Reading a nanobody interface on YciM, one candidate at a time

The surface covered by this nanobody is a largely helical face of heat shock protein YciM from Gammaproteobacteria, where acidic side chains lie beside a stretch of hydrophobic ones. All structures here are computed, and each rise or fall in binding is a prediction that no experiment has checked.

The target sequence, which may be one domain of the protein, is: MAERLVKLGKEKHRGEIANFWCELALQQMAANDLDKAMALLRKGAAADRTSARVSIMMGRVWMEKGDYAKAVESLERVIDQDKELVGETLEMLQTCYQQLGKTDEWEVFSAPLRGGERRGDRRTDAGADP

The starting nanobody is: QVQLVESGGGLVQAGGSLRLSCAASGSTFSPKYMGWYRQAPGKQRDFLAVILSSGGTYYADSVKGRFTISRDNAKNTAYLQMNSLKVEDTAVYYCAAWLSLSDGTVYWGQGTQVTVSS

Predicted structure:
């Protein structure tokens, strides 16, 4: 059995386990049991440290609990975990910064994050950089 | 105390290149983010590029393909390679660094002047 195939199997399995914990956490969020939801999400993070879904959901739970500083901490992980999902976190981060009274800092932090977003179809950008 | 020191600015002809450096000092300062902004007279400060301690990069569309950001984590130093410079690139260039988004503190350098002559 090739070492490469074993690594791919482990990575897929970790992501599937993390997604399972996320599904259970969603049920607890719907039941308004935010403490249990967070406990389940911590299990998801332990299963897959690279899961942006876990980080986004933890951010959402912290926002519902009113702890916007911890929400920012959770959402920040997405920047390293999955560049393509950073755009989905921007409205959540903006809300957190507004609640923390840090709107000026948000203008500095958000510019880089928006610059990484895909705007549209690249085929219409004749002569533009890749 | 955290200090950011920019260097490498100056006068260059259009089409030329410059390399800016930004050294961050402080015995325990290890910023997750280091970046470059610029401000031309009468204009707002514009984002140019940022690099994470992990090596990930983000660029403003206006400089993508012409500017390259890099960093040396051991030296806490970020670099901005600016190629194909245009007169419109004339500005004061500022280095910025911050530990994390949750920390919320942005540290700024004093700025270095870049002047691109036609």
């Amino acid at each position: 059995m090739a070492e490469r195939l074993v690594k791919l199997g482990k990575e897929k399995h970790r992501g599937e386990i993390a997604n399972f914990w996320c599904e259970l956490a969603l049920q607890q969020m719907a039941a308004n049991d935010l403490d249990k939801a967070m406990a389940l999400l911590r299990k998801g993070a332990a299963a897959d440290r690279t899961s942006a879904r876990v980080s986004i959901m933890m951010g959402r739970v912290w926002m519902e609990k009113g702890d916007y500083a911890k929400a920012v901490e959770s959402l920040e992980r997405v920047i390293d975990q999955d560049k393509e999902l950073v755009g989905e976190t921007l409205e959540m981060l903006q809300t957190c910064y507004q609640q923390l009274g840090k709107t000026d800092e948000w203008e500095v932090f958000s510019a880089p994050l928006r610059g990484g977003e895909r705007r549209g179809d690249r085929r219409t950008d004749a002569g533009a950089d890749p | 105390q955290v200090q950011l020191v920019e260097s490498g600015g100056g006068l260059v002809q259009a089409g030329g290149s410059l390399r800016l450096s930004c050294a961050a000092s402080g015995s325990t300062f290890s910023p997750k983010y280091m970046g470059w902004y610029r401000q031309a007279p009468g204009k707002q400060r514009d984002f140019l590029a940022v690099i994470l301690s992990s090596g990930g990069t983000y660029y403003a569309d206006s400089v993508k393909g012409r500017f390259t950001i890099s960093r040396d984590n051991a030296k806490n130093t970020a670099y901005l390679q600016m190629n194909s410079l245009k007169v419109e690139d004339t500005a004061v260039y500022y280095c910025a660094a911050w530990l994390s988004l949750s920390d919320g503190t942005v540290y700024w350098g004093q700025g270095t002047q870049v002047t691109v002559s036609s």

Residues are numbered sequentially along each chain, without an antibody numbering scheme. At the start, the binder's CDR1 meets the acidic patch: K32 forms salt bridges with target E76 and D80, and Y33 hydrogen bonds to E76. CDR2 lies over target I79, D80, K83 and P112. In CDR3, binder W98, L101 and V106 gather around target F109, while framework residues Y37, F47 and W108 cover target V108, A111 and P112.

The first candidate carries G104F in CDR3, and computed binding goes up. Glycine only grazes target K102, E105 and F109, whereas the phenylalanine ring settles against target A69, Y97, L100 and K102. Burying this mostly nonpolar patch probably outweighs the contact that binder Y58 loses with target I79. This becomes the best design so far, the reference for new candidates until another overtakes it.

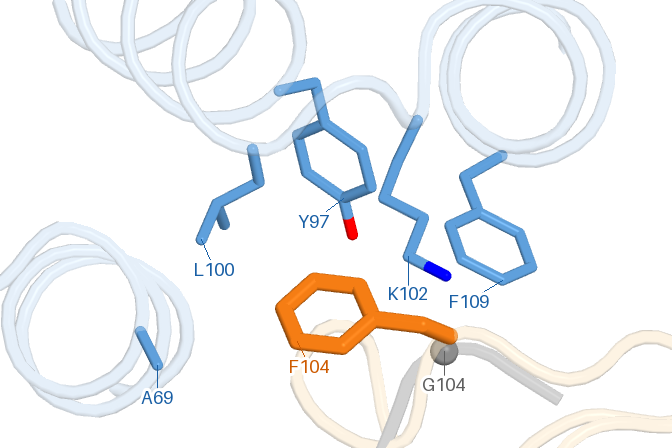
G104F beside target A69, Y97, L100, K102 and F109, with the old side chain in gray, the new one in orange and target residues in blue. In every panel, a dashed line is a polar contact in that particular model; a bond that most other predictions lack is treated as absent in the text.

Y59P, in CDR2, leaves predicted affinity about the same. Neither tyrosine nor proline keeps a steady contact with the target, so there seems little to gain or lose here in this pose. The tyrosine stays.

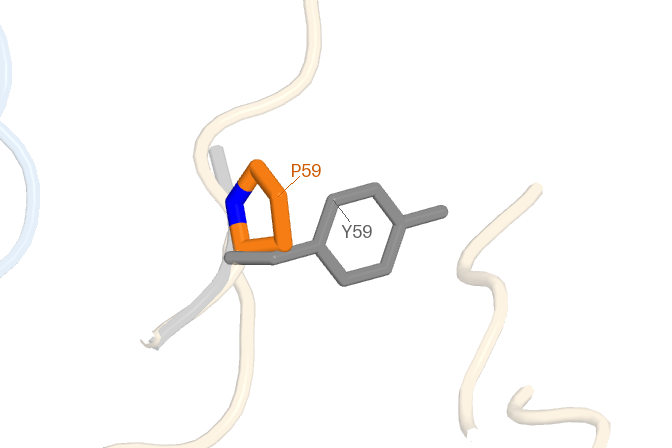
Y59P, with no target residue near enough to draw.

With L101R in CDR3, the candidate is predicted to bind far worse. The leucine rests against target E76 and F109, and its backbone hydrogen bonds to target E76 and Y97. The arginine variant cannot be placed reliably on the target. A positive charge might look attractive beside E76, but the likely problem is that it is forced into largely hydrophobic surroundings. Leucine is retained.

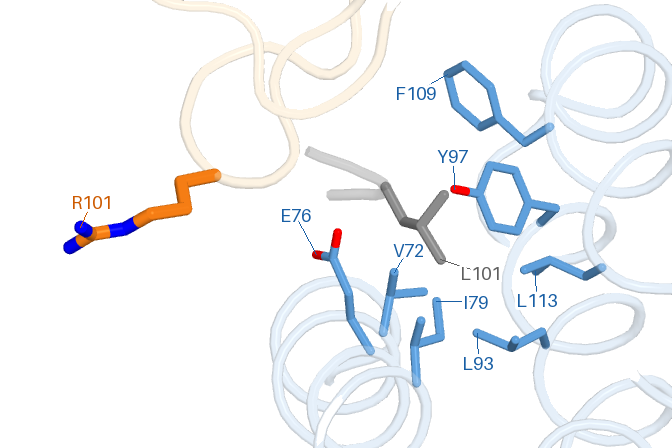
L101R, overlaid on the earlier pose, among target V72, E76, I79, L93, Y97, F109 and L113.

L52F in CDR2 comes out far behind in the prediction. Leucine makes only glancing contact with target I79 and D80, and with phenylalanine the model finds no dependable arrangement of the complex. The contacts do not explain so large a loss, though the rigid ring may lack room. The substitution is dropped.

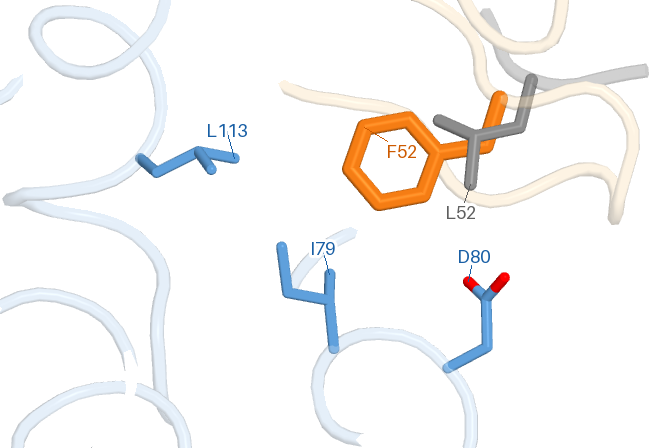
L52F near target I79, D80 and L113.

F104N makes a much poorer predicted binder. Asparagine hydrogen bonds to target Y97 and still touches K102, but gives up the ring's packing with target A69, Y97 and L100. The pose shifts, with binder S102 leaving target V72 and binder Y58 regaining target I79. A new hydrogen bond apparently cannot repay the lost nonpolar burial, and F104 stays.

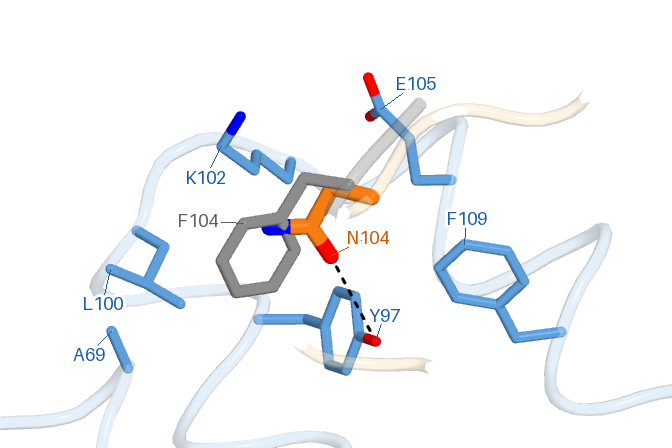
F104N with target A69, Y97, L100, K102, E105 and F109.

Predicted affinity decreases with V106L in CDR3. Both side chains lie against target V108 and F109, so the contacts alone give no reason. Perhaps the shorter, beta-branched valine fits the space or supports the loop better. Valine is kept.

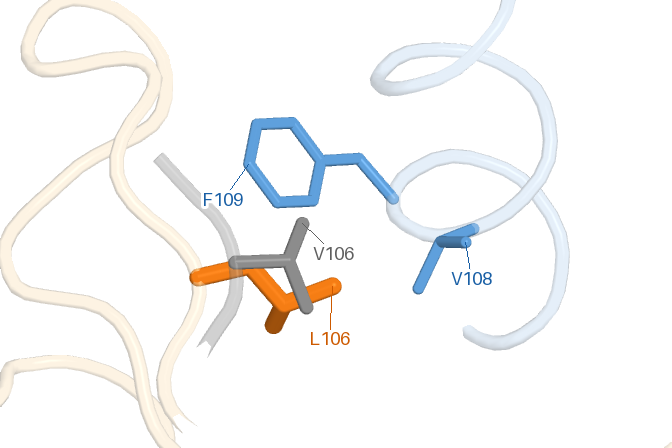
V106L against target V108 and F109.

S100H, also in CDR3, makes no real difference to computed binding. Serine brushes target E76 and F109, and histidine brushes only E76. Neither engages the target firmly, which suggests a peripheral position, and the substitution is not carried forward.

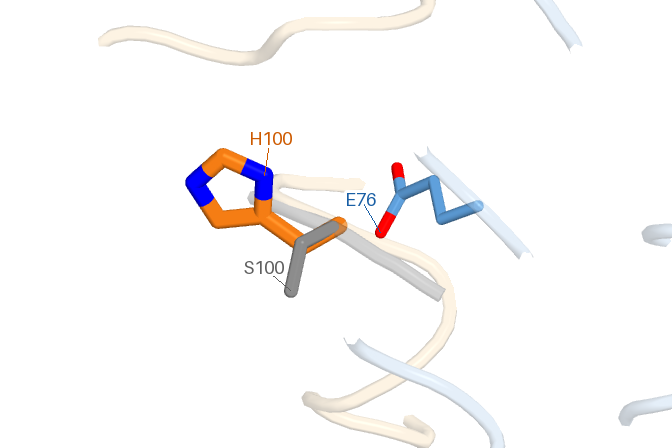
S100H next to target E76.

Y59V comes out level in the prediction. Valine comes just within reach of target G115, where tyrosine has no lasting partner. As with proline, the side chain seems to matter little in this pose, and the best design so far is unchanged.

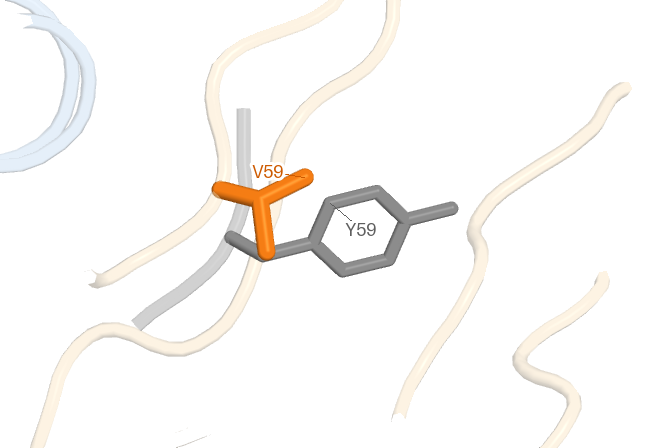
Y59V, shown without target residues because none is close enough.

For Y33L/V106L, computed binding goes down sharply. Binder Y33 normally lies against target E76 and hydrogen bonds to it, while V106 meets target V108 and F109; the double variant has no trustworthy pose. V106L alone does less harm, so losing the tyrosine plausibly adds to the damage, although Y33L is not tested separately. Neither substitution is kept.

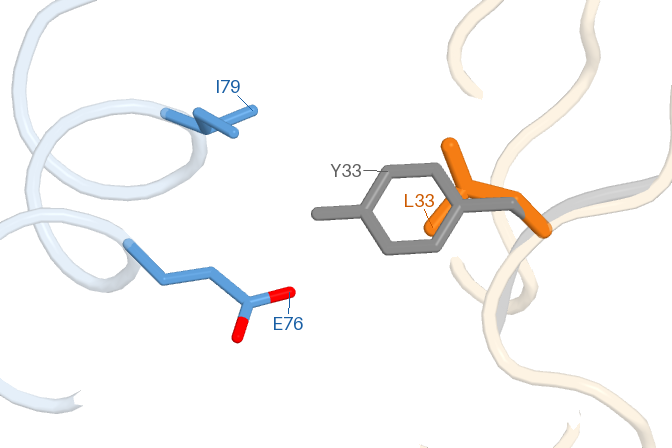
Y33L, overlaid on the earlier pose, with target E76 and I79.

F29S/P31L in CDR1 is predicted to bind about as well as the best design so far. Neither position holds on to the target before or after, which probably explains why such different side chains are tolerated. The pair is set aside.

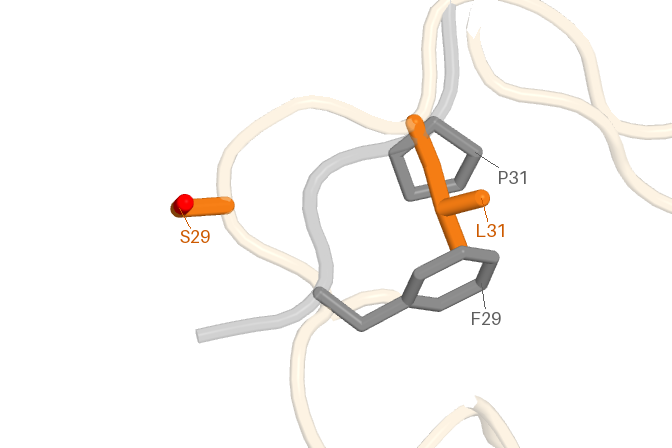
F29S/P31L, with the old binder overlaid on the new pose and no target residue in drawing range.

F104H brings a large decrease in predicted affinity. Histidine keeps the contact with target K102 but loses A69, Y97 and L100, and binder S102 again parts from target V72. Being aromatic is evidently not enough: the smaller, more polar ring seems a poor match for this patch. Phenylalanine remains.

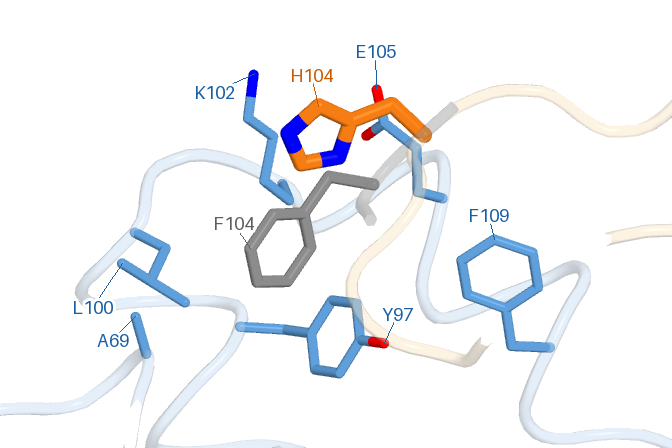
F104H alongside target A69, Y97, L100, K102, E105 and F109.

The candidate with Y33A/S102L is a far poorer predicted binder. Alanine cannot supply the tyrosine's hydrogen bond to target E76, and leucine adds bulk where serine sits against target V72 and E73. The model settles on no convincing complex. Either substitution could be responsible, and both are discarded.

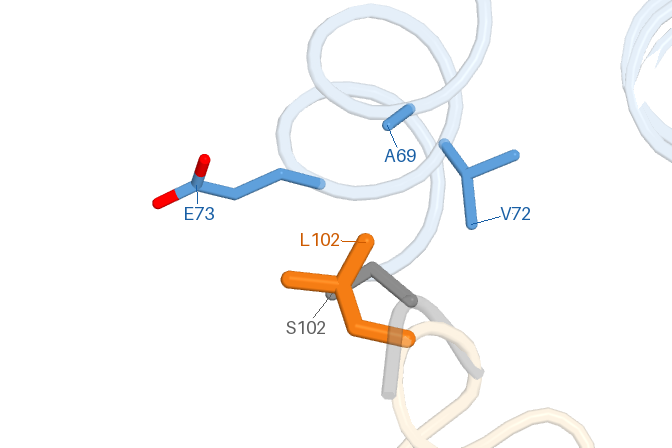
S102L by target A69, V72 and E73.

T57E/L101M comes out ahead in the prediction. Position 57 in CDR2 has no steady target partner as either threonine or glutamate. Methionine at 101 preserves the backbone hydrogen bonds to target E76 and Y97 and the packing with E76 and F109, and extends that packing to target L93, Y97 and L113. The contacts point toward methionine, but a paired change cannot settle the credit. Both substitutions join F104 in the best design so far.

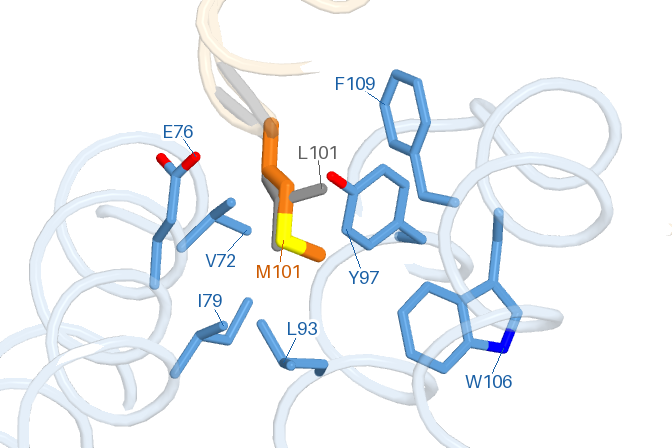
L101M among target V72, E76, I79, L93, Y97, W106 and F109.

Reversing one of them with M101L, while E57 stays, makes computed binding go down. Leucine keeps the backbone hydrogen bonds but no longer packs against target L93, Y97 and L113, and binder Y37 and W98 lose their packing with target V108. This isolates a benefit of methionine, whose longer, flexible, uncharged side chain probably fills the pocket more completely. M101 is kept.

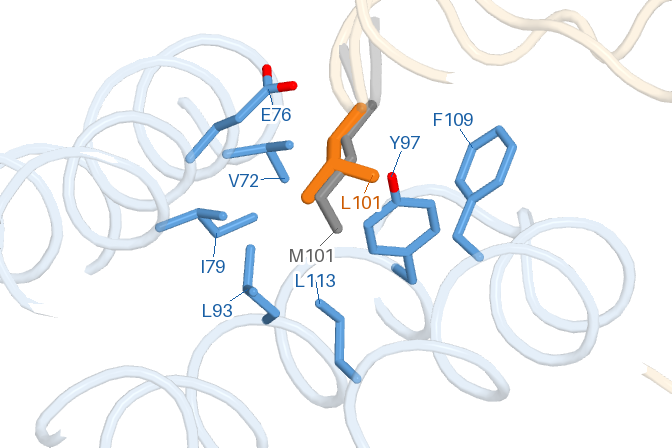
M101L among target V72, E76, I79, L93, Y97, F109 and L113.

Predicted affinity increases with G56I in CDR2. Glycine has no stable contact, while isoleucine leans on target R118, whose side chain offers a hydrocarbon stem. The neighbors respond too: binder E57 now rests against target R119 and makes a backbone-to-backbone hydrogen bond with it, and binder Y58 hydrogen bonds to target R118. Binder M101 loses its packing with target Y97. The gain seems to come from drawing a short target strand into the interface, and I56 enters the best design so far.

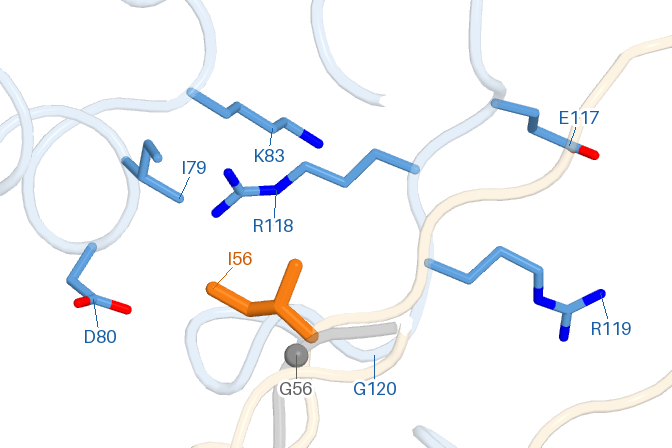
G56I with target I79, D80, K83, E117, R118, R119 and G120.

F104I is predicted to bind much worse. Phenylalanine here spans target A69, V72, Y97, L100 and K102, but isoleucine reaches only K102 and E105, and binder M101 loses target L113. So hydrophobicity alone does not appear to suffice. Taken with asparagine and histidine, this suggests that the site needs a side chain that is broad as well as nonpolar, and F104 is retained.

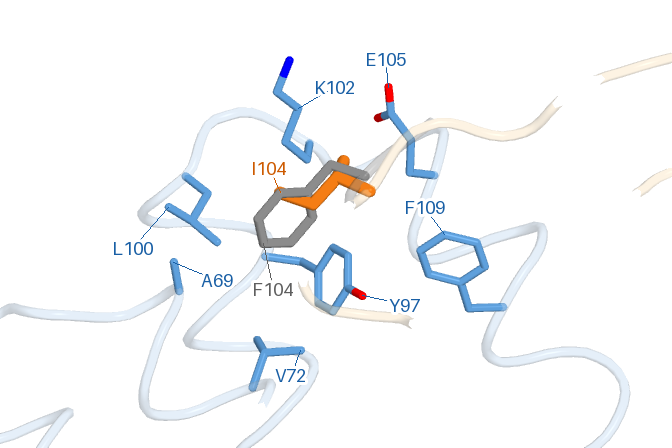
F104I with target A69, V72, Y97, L100, K102, E105 and F109.

Y58D in CDR2 falls far behind in the prediction. The tyrosine covers target P112, L113, G116 and R118 and hydrogen bonds to R118. Aspartate trades all this for a salt bridge with target R119, and binder I56 and E57 lose their hold on the strand. Binder Y33 gains target I79 and binder M101 regains target Y97, but these contacts and the charge pair seem poor compensation for the ring. Y58 stays.

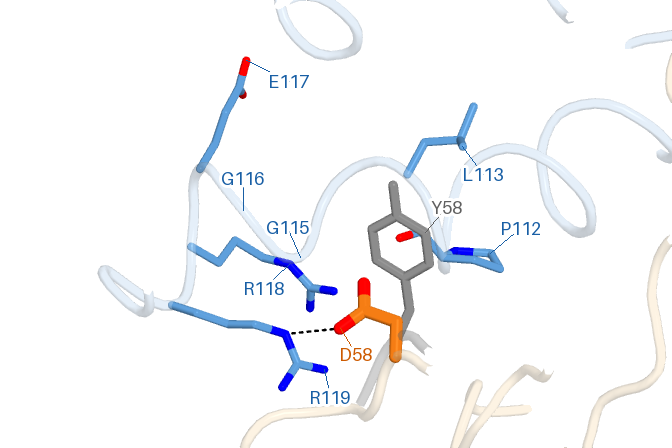
Y58D near target P112, L113 and G115 through R119.

I56N/E57T gives a poorer predicted binder. Asparagine only skims target I79, D80 and K83, and threonine makes a backbone hydrogen bond to target K83 in place of the one with R119. Binder Y58 moves from target R118 to I79 and K83, and binder Y59 loses a backbone hydrogen bond with target E117. CDR2 thus returns to roughly its starting partners, which probably accounts for the loss, though the two substitutions cannot be separated. Neither is adopted.

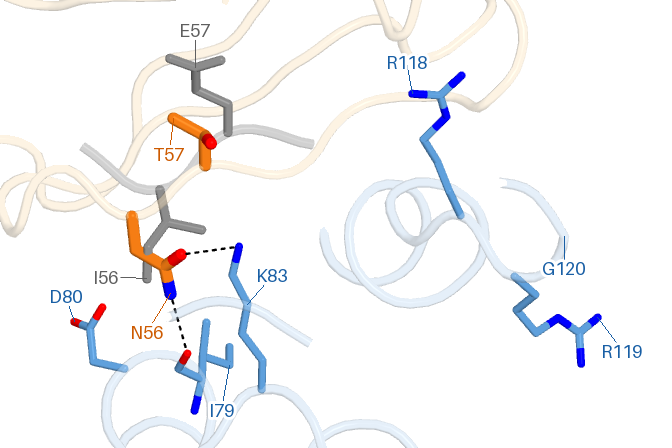
I56N/E57T with target I79, D80, K83, R118, R119 and G120.

The best design overall carries G56I/T57E/L101M/G104F. It is predicted to bind far better than the starting nanobody, and its interface is modelled with confidence.

Its sequence is: QVQLVESGGGLVQAGGSLRLSCAASGSTFSPKYMGWYRQAPGKQRDFLAVILSSGIEYYADSVKGRFTISRDNAKNTAYLQMNSLKVEDTAVYYCAAWLSMSDFTVYWGQGTQVTVSS

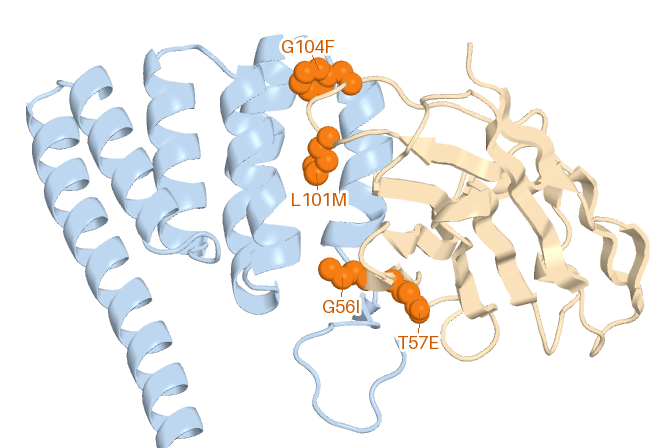
The final complex, with the target in pale blue, the binder in pale orange and the side chains that differ from the start as orange spheres.

The predictions favor a binder that fills the target's nonpolar sites with side chains of the right shape. Position 104 does best with phenylalanine, spread across target A69, V72, Y97, L100 and K102. Position 101 prefers methionine, reaching toward target L93, W106, F109 and L113 while its backbone bonds to target E76 and Y97. Binder V106 suits target V108 and F109 better than leucine does, and is joined there by W98 and, at V108, by framework Y37 and W108.

In CDR2, the predictions favor isoleucine at 56 and tyrosine at 58 against target R118, with the backbone at 57 and 59 pairing with target R119 and E117. A separate benefit of glutamate at 57 is unproven, and the tolerance at 59 is seen only before the strand is engaged. At the acidic patch, binder K32 and S54 meet target D80 and binder Y33 meets target E76. That tyrosine looks worth preserving, although it is only ever replaced alongside another substitution.

The predictions argue against arginine at 101, phenylalanine at 52, aspartate at 58, and smaller or more polar side chains at 104, while the changes tried at 29, 31 and 100 make little difference. On this surface, a new hydrogen bond or salt bridge is not expected to make up for the loss of a well-seated aromatic ring.